# Mutating a minibinder against a bacterial LysR-type helix-turn-helix domain

The starting design was a helical minibinder of 78 residues, modeled against a bacterial HTH LysR-type domain-containing protein.

Target sequence: MKHGVRSGHQPESGIVVRSKVWLEKDGKLFMGFGRATLLERIDQLGSISAAARSMNLAYRNAWLWVEAMNRLAPVPLVEKSTGGTRGGYARLTEEGRRIVREYKEKRASVREIISR

Starting binder: QEPAPLSGSFDARRERELREIYRRAKANGGRLSPEDARRLYKILGLADEDELDDFLEEFDMTPEEFFEEFLAELEAAQ

Predicted structure:
């Protein structure tokens, strides 16, 4: 049940707890909030270009992030088509959708714990 | 002259708003005011300033660098 006011302890010291969650593969950054958001937007919008635009992210940077994640993942997270006369499309693979969901759930769980 | 294959249209009003946020941040030592941080995370479709901070830190970019790269790409696509 939700409270009508902000729940949890507000420490009187002014000291607050913060957190940040990321995933690593082979000691390298694999997934963070920005990458997870990019993947989610690719699946929602159907293209890397549209996803990048929605995030004010330069297309080249978005493309490089996708390339890096696909290289590190055991199977690709983003599948692309070059398309015919109208260009290509992009979407998440089943693994891509699963790992974005897992990342976001882990982030939410950690933030819930520290807000107690 | 054909446009770049991956360029898409970008809302001119949204571009103006981003440029205004950038100008204010540059005048303020590269830092966003609380109001401009709210404007930015809403533009990006993020839930709050914590998500914005996580987002920007992952790029390993200052807010100023973030704006400069995106805006430069928009200008090149025109």
């Amino acid at each position: 049940m939700k409270h009508g006011v902000r729940s949890g302890h507000q420490p009187e010291s002014g000291i607050v707890v913060r957190s940040k969650v990321w995933l690593e593969k082979d000691g390298k950054l694999f997934m963070g909030f920005g990458r997870a958001t990019l993947l989610e937007r690719i699946d929602q919008l159907g293209s890397i270009s549209a996803a990048a635009r929605s995030m004010n992210l330069a297309y080249r940077n978005a493309w490089l992030w996708v390339e890096a994640m696909n290289r590190l993942a055991p199977v690709p997270l983003v599948e692309k088509s070059t398309g015919g006369t109208r260009g290509g499309y992009a979407r998440l693979t089943e693994e891509g959708r699963r790992i974005v969901r897992e990342y976001k759930e882990k982030r939410a769980s950690v933030r819930e714990i520290i807000s107690r | 002259q054909e446009p770049a294959p991956l360029s898409g249209s970008f809302d001119a009003r949204r571009e103006r708003e981003l440029r205004e946020i950038y100008r204010r941040a540059k005048a303020n030592g590269g830092r966003l005011s609380p109001e401009d941080a709210r404007r930015l995370y809403k533009i990006l479709g993020l839930a709050d300033e914590d998500e914005l901070d996580d987002f920007l830190e992952e790029f390993d970019m200052t807010p100023e660098e973030f704006f400069e790269e995106f805006l430069a790409e928009l200008e090149a696509a025109q």

The structures were computed rather than measured, so every effect on binding should be read as a prediction.

The binder's acidic helix 3 faced target Lys20, Arg35, Arg107 and Arg111 and lay against target Phe33. Helices 1, 2 and 4 gathered around target Asn56. Each trial mutated the best design so far, called the parent. Target residues are labeled as such, and all others belong to the binder.

## Helix 1 and the acidic face of helix 3

Trial 1 made Arg14Lys in helix 1, where the arginine hydrogen-bonded to target Asn56 and the backbone of target Ser54. Predicted affinity fell, and the binder could not be placed reliably. Lysine keeps the charge, but this pose may have needed arginine's longer reach and forked hydrogen-bonding group.

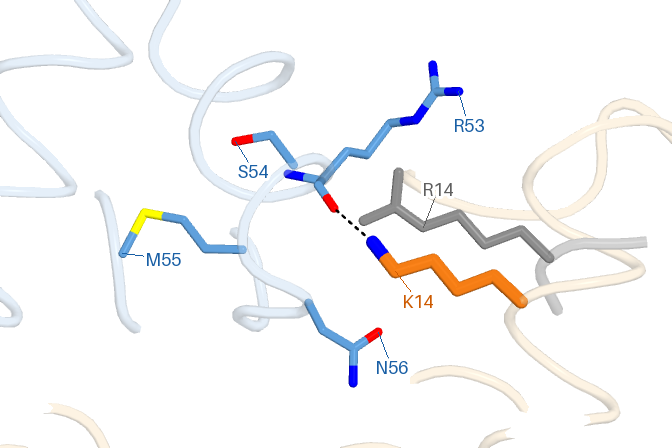
Arg14Lys near target Ser54 and Asn56, with the old side chain in gray, the new one in orange and target residues in blue. Throughout, dashed lines are the polar contacts of just the one model drawn; the text goes by what most predictions agree on, which may be fewer bonds.

Trial 2 combined Asp50Asn+Glu58Gln in helix 3. Asp50 formed salt bridges with target Arg18 and Arg111. Glu58 paired with target Arg35, touched target Trp65 and hydrogen-bonded to the target backbone from Gly32 to Arg35. The pair was predicted to weaken binding and left the pose uncertain. Neutral amides cannot form salt bridges, so either lost charge could have been responsible.

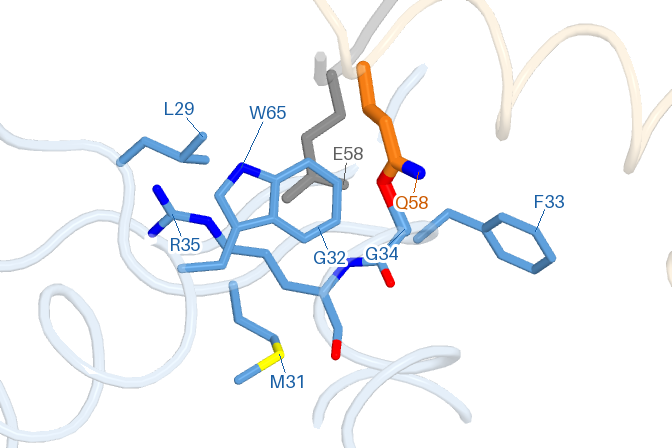
Glu58Gln beside target Gly32 through Arg35 and Trp65.

In trial 3, Arg14Phe replaced the hydrogen-bond donor to target Ser54 and Asn56 with an aromatic ring. It was predicted to be deleterious, and no dependable pose emerged. A phenyl ring can make neither hydrogen bond, which probably mattered here.

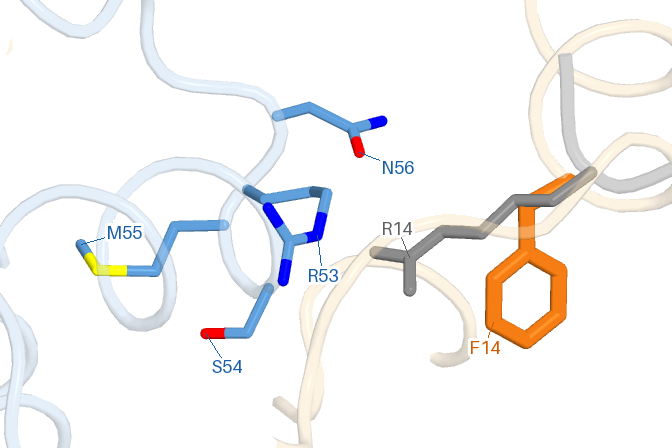
Arg14Phe laid onto the parent's pose, near target Ser54 and Asn56.

Trial 4 tested Glu51Gln, at a helix 3 residue that rested on target Phe33 and paired with target Arg107. Predicted affinity fell, with no settled binding geometry. Because glutamine has nearly the same shape, the missing charge was the likely cause.

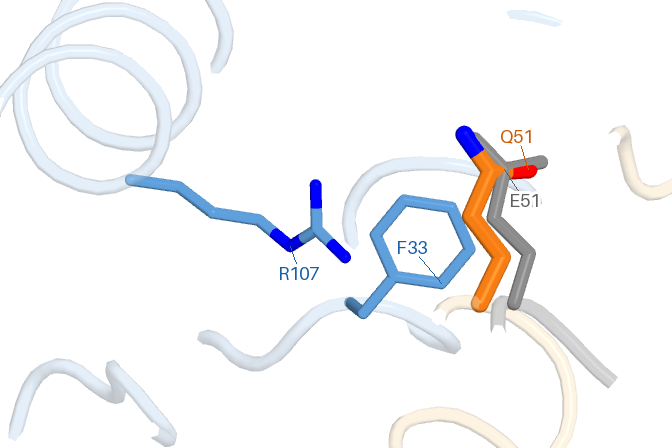
Glu51Gln with target Phe33 and Arg107.

Trial 5 introduced Leu40Phe+Asp54Met. Leu40, in helix 2, only grazed target Asn56, while Asp54, in helix 3, contacted target Phe33 and formed a salt bridge with target Arg107. Binding was predicted to weaken, and the placement became doubtful. Methionine gave up the salt bridge, though the bulkier Phe40 might also have crowded the binder's core.

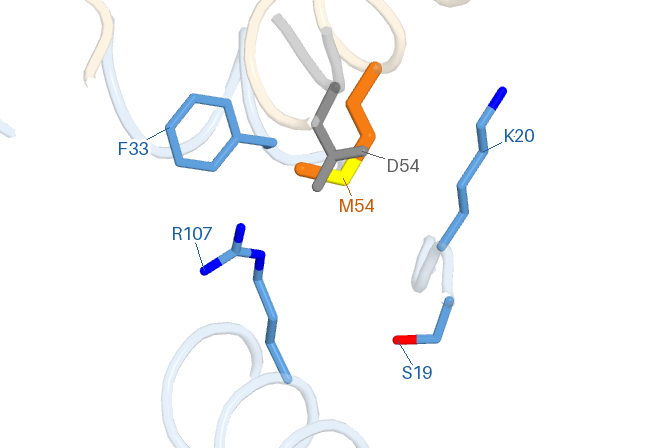
Asp54Met near target Phe33 and Arg107.

Trial 6 paired Glu51Tyr+Phe59Tyr. Glu51 contacted target Phe33 and Arg107, and Phe59, in the loop after helix 3, lay against target Leu57 and Trp65. The combination was predicted to be deleterious and gave no trustworthy complex. Losing the acid or bringing a hydroxyl to a hydrophobic patch could each explain this.

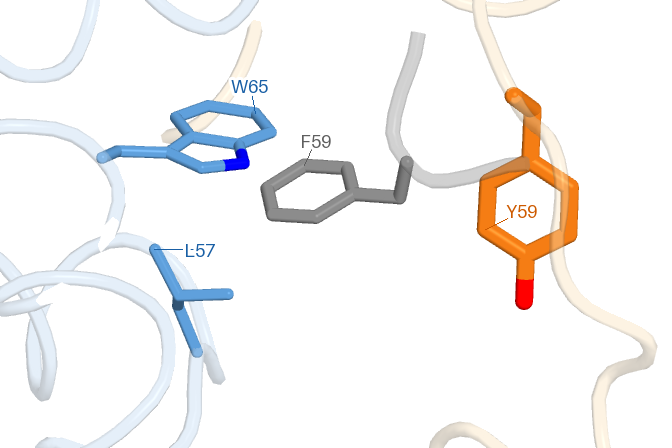
Phe59Tyr laid onto the parent's pose, beside target Leu57 and Trp65.

Trial 7 made Arg14Trp+Asp54Leu+Glu57Gln. The old residues bonded, respectively, to target Ser54 and Asn56, to target Arg107, and to target Lys20. Predicted affinity fell, and the model did not settle on a pose. Three charged contacts changed together, so none could be singled out.

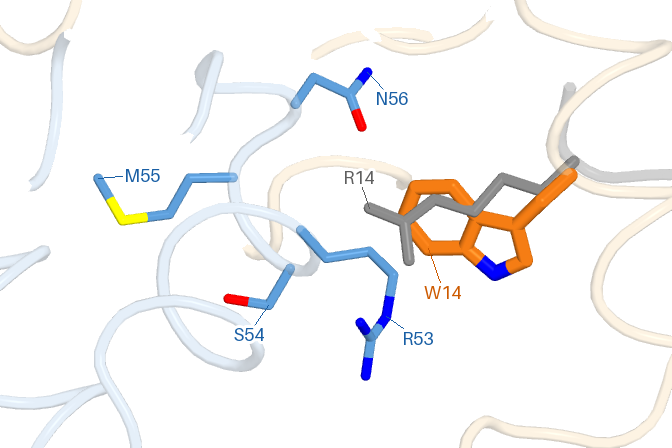
Arg14Trp laid onto the parent's pose, near target Ser54 and Asn56.

Trial 8 tried Asp50Glu+Phe59Leu, altering the partner of target Arg18 and Arg111 and the ring against target Leu57 and Trp65. Predicted affinity rose sharply, and this variant became the parent. Glu50 paired only with target Arg111, while Leu59 kept both hydrophobic contacts. The pose shifted, bringing Arg14 against target Ser54 and Phe55 against target Trp65. Both mutations preserved chemical character while changing size, which may have let the binder seat better, but their contributions were not separated.

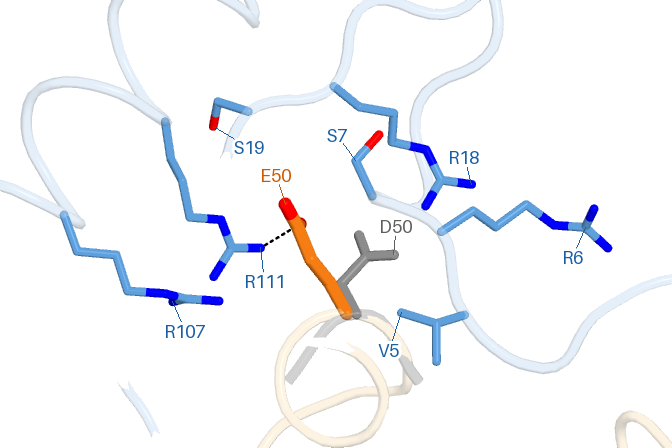
Asp50Glu near target Arg18, Arg107 and Arg111.

## Around target Asn56 and Phe33

Trial 9 combined Ala4Val+Arg14Lys+Phe70Ala. Ala4, in the N-terminal loop, brushed target Tyr59. Arg14 now hydrogen-bonded to target Asn56 and the backbone of target Arg53 and Ser54, and Phe70, in helix 4, lay against target Asn56. The set was predicted to be beneficial and was carried forward.

The pose moved again, leaving Val4 and Lys14 without steady target contacts. Ala70 still touched target Asn56 and added a hydrogen bond to it through its own backbone. Tyr22 also hydrogen-bonded to that asparagine, and Phe10 met target Ser54 and Asn56, while Leu18, Leu44 and Phe66 lost their packing against the asparagine. Removing the ring at position 70 may have opened an arrangement that no longer needed Arg14. That would reconcile this result with trial 1, although no variant isolated the effect.

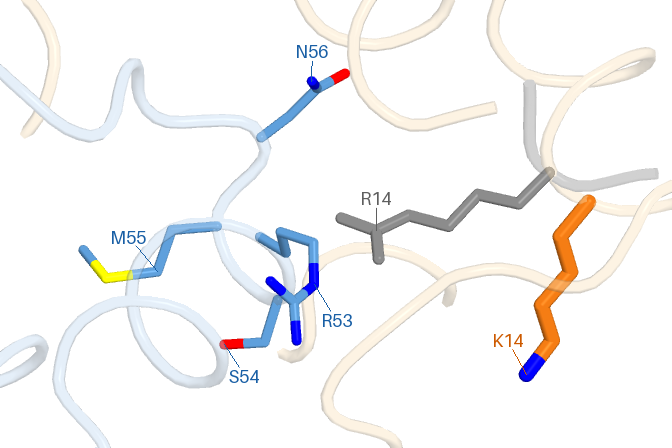
Arg14Lys near target Arg53, Ser54 and Asn56.

Trial 10 made Leu46Gln+Phe66Ile. Leu46, in the loop before helix 3, rested on target Phe33, whereas Phe66, in helix 4, only skimmed target Met55 and Asn56. Binding was predicted to weaken greatly, and no reliable pose remained. A polar amide probably suited the target's ring poorly, and Ile66 may have disturbed the binder's own packing.

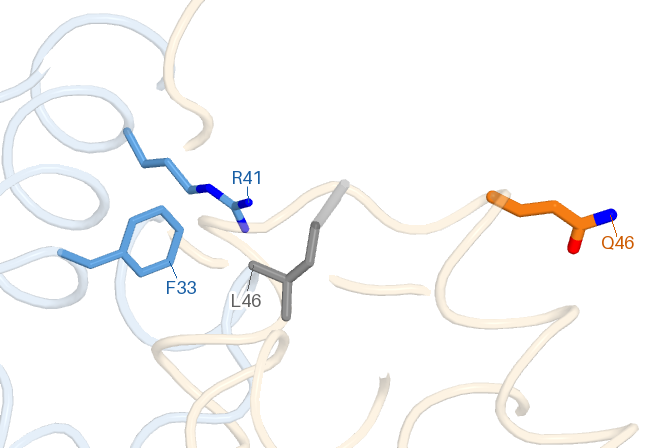
Leu46Gln laid onto the parent's pose, near target Phe33 and Arg41.

In trial 11, Tyr22His+Ala70Leu changed two residues that both touched and hydrogen-bonded to target Asn56. Predicted affinity fell steeply, and the binder's position became unclear. Histidine may have been too short to replace the tyrosine hydroxyl, or leucine too large to allow the close backbone approach.

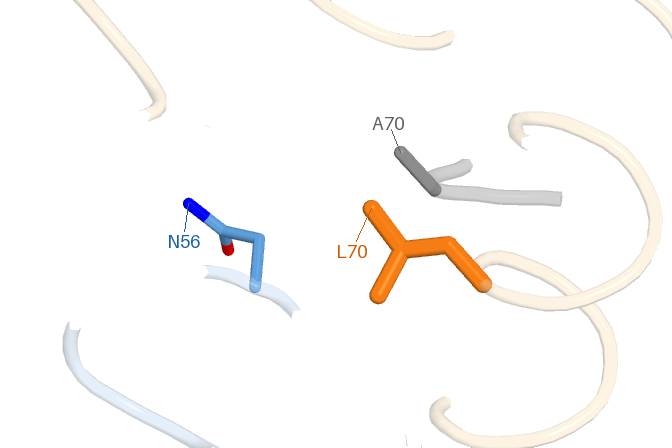
Ala70Leu beside target Asn56.

Trial 12 tested Glu51Ile+Met61Phe+Glu69Gln. In this parent, Glu51 lay against target Phe33. Met61, in a loop, made only glancing contact with target Asn61, as did Glu69, in helix 4, with target Ala58 and Asn61. The trio was predicted to be strongly deleterious and yielded no credible pose. The parent's contacts did not explain so large a loss, though removing the acid at position 51 echoed trial 4.

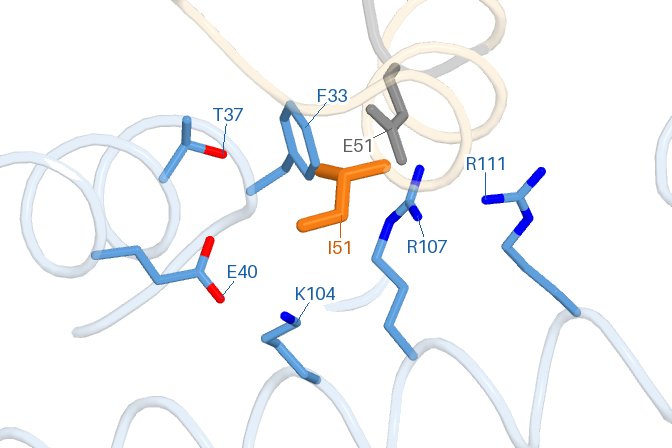
Glu51Ile laid onto the parent's pose, near target Phe33, Arg107 and Arg111.

## The binder's loops and their neighbors

Trial 13 made Leu46Phe, at the loop residue resting on target Phe33. It was predicted to strengthen binding, and the variant became the parent. Phe46 kept that contact, and its broad aromatic face plausibly fitted the target's ring better. Elsewhere, Gly8 gained a backbone-to-backbone hydrogen bond with target Ser54, and Phe66 returned to target Asn56. Packing was lost between Phe10 and target Arg53, Phe55 and target Leu57, and Glu57 and target Lys20.

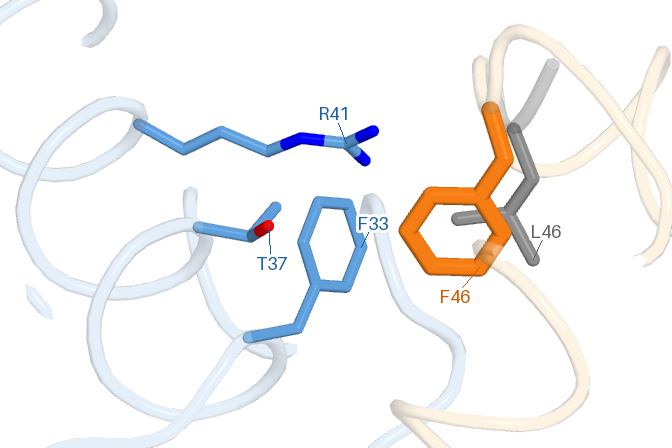
Leu46Phe with target Phe33, Thr37 and Arg41.

Trial 14 placed Gly8Tyr in the N-terminal loop, where the glycine backbone bonded to target Ser54. The mutation was predicted to be roughly neutral, so the parent stayed. Tyr8 lay against target Leu45, Ala50, Arg53 and Ser54, and its backbone hydrogen bond now went to target Arg53. Leu6 also reached target Gly46 and Tyr89. The cost of ordering a flexible loop may have offset these added contacts.

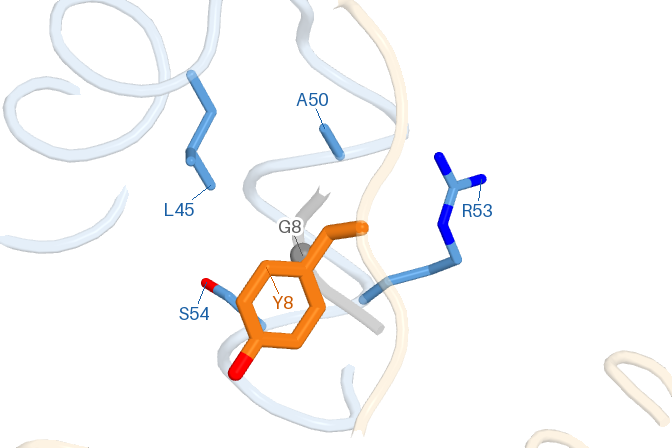
Gly8Tyr among target Leu45, Ala50, Arg53 and Ser54.

Trial 15 combined Gly45Ala+Glu49Ala+Leu74Met. The backbone of Gly45, just after helix 2, hydrogen-bonded to target Arg41. Glu49, in helix 3, had no lasting target contact, and Leu74, in helix 4, touched target Asn56. Predicted affinity fell markedly. Ala45 kept its hydrogen bond and Leu44 regained target Asn56, but Ala49 and Met74 made no steady contact, and the bond between Gly8 and target Ser54 disappeared. Those losses may have contributed, as might strain from replacing a loop glycine.

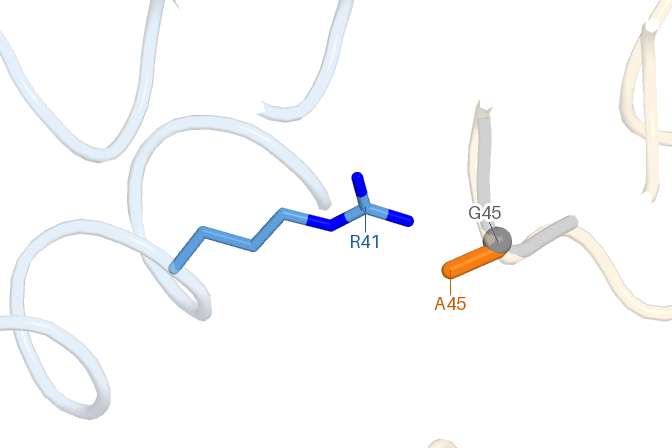
Gly45Ala beside target Arg41.

Trial 16 paired Phe46Tyr+Glu58Trp. Phe46 lay on target Phe33, and Glu58 bonded to target Arg35 and the backbone from target Gly32 to Arg35. The pair was predicted to weaken binding severely, and the complex could no longer be modeled with confidence. Tryptophan cannot reproduce the carboxylate's network, making it the likelier cause, though Tyr46 was never tested alone.

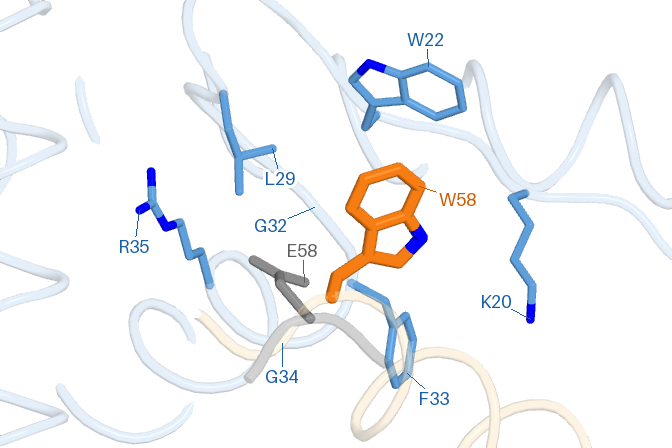
Glu58Trp near target Gly32 through Arg35.

## What the target's surface favors

The best design came from trial 13 and carried Ala4Val+Arg14Lys+Leu46Phe+Asp50Glu+Phe59Leu+Phe70Ala. Its interface was modeled with confidence, and its predicted affinity was far above that of the starting design.

Final binder: QEPVPLSGSFDARKERELREIYRRAKANGGRLSPEDARRLYKILGFADEEELDDFLEELDMTPEEFFEEALAELEAAQ

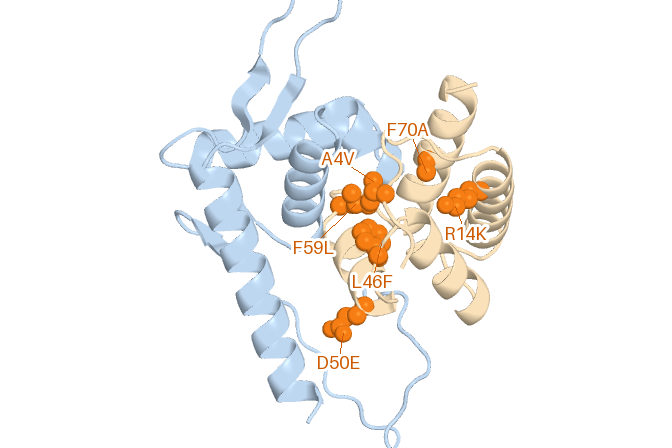
The whole final complex, with the target in pale blue, the binder in pale orange and side chains that differ from the start as orange spheres.

The predictions favored an acidic face on and beside helix 3. Asp48 and Glu50 paired with target Arg111, Glu51 and Asp54 with target Arg107, Glu57 with target Lys20, and Glu58 with target Arg35 and the adjoining backbone. Every variant that removed one of these acids lost predicted affinity, although only Glu51 was tested alone.

Beside those charges, the models favored hydrophobic side chains: phenylalanine at position 46 against target Phe33, and Phe55 and Leu59 against target Trp65. Around target Asn56, they favored an arrangement with a hydrogen-bonding Tyr22 and a small residue at position 70. Arg14 appeared important in the starting pose but dispensable after rearrangement, and position 8 tolerated either glycine or tyrosine.

On these predictions, the changes to avoid are neutralizing the interface acids, making position 46 polar and crowding the backbone contact with target Asn56, with the caution that the last two were seen only alongside other mutations.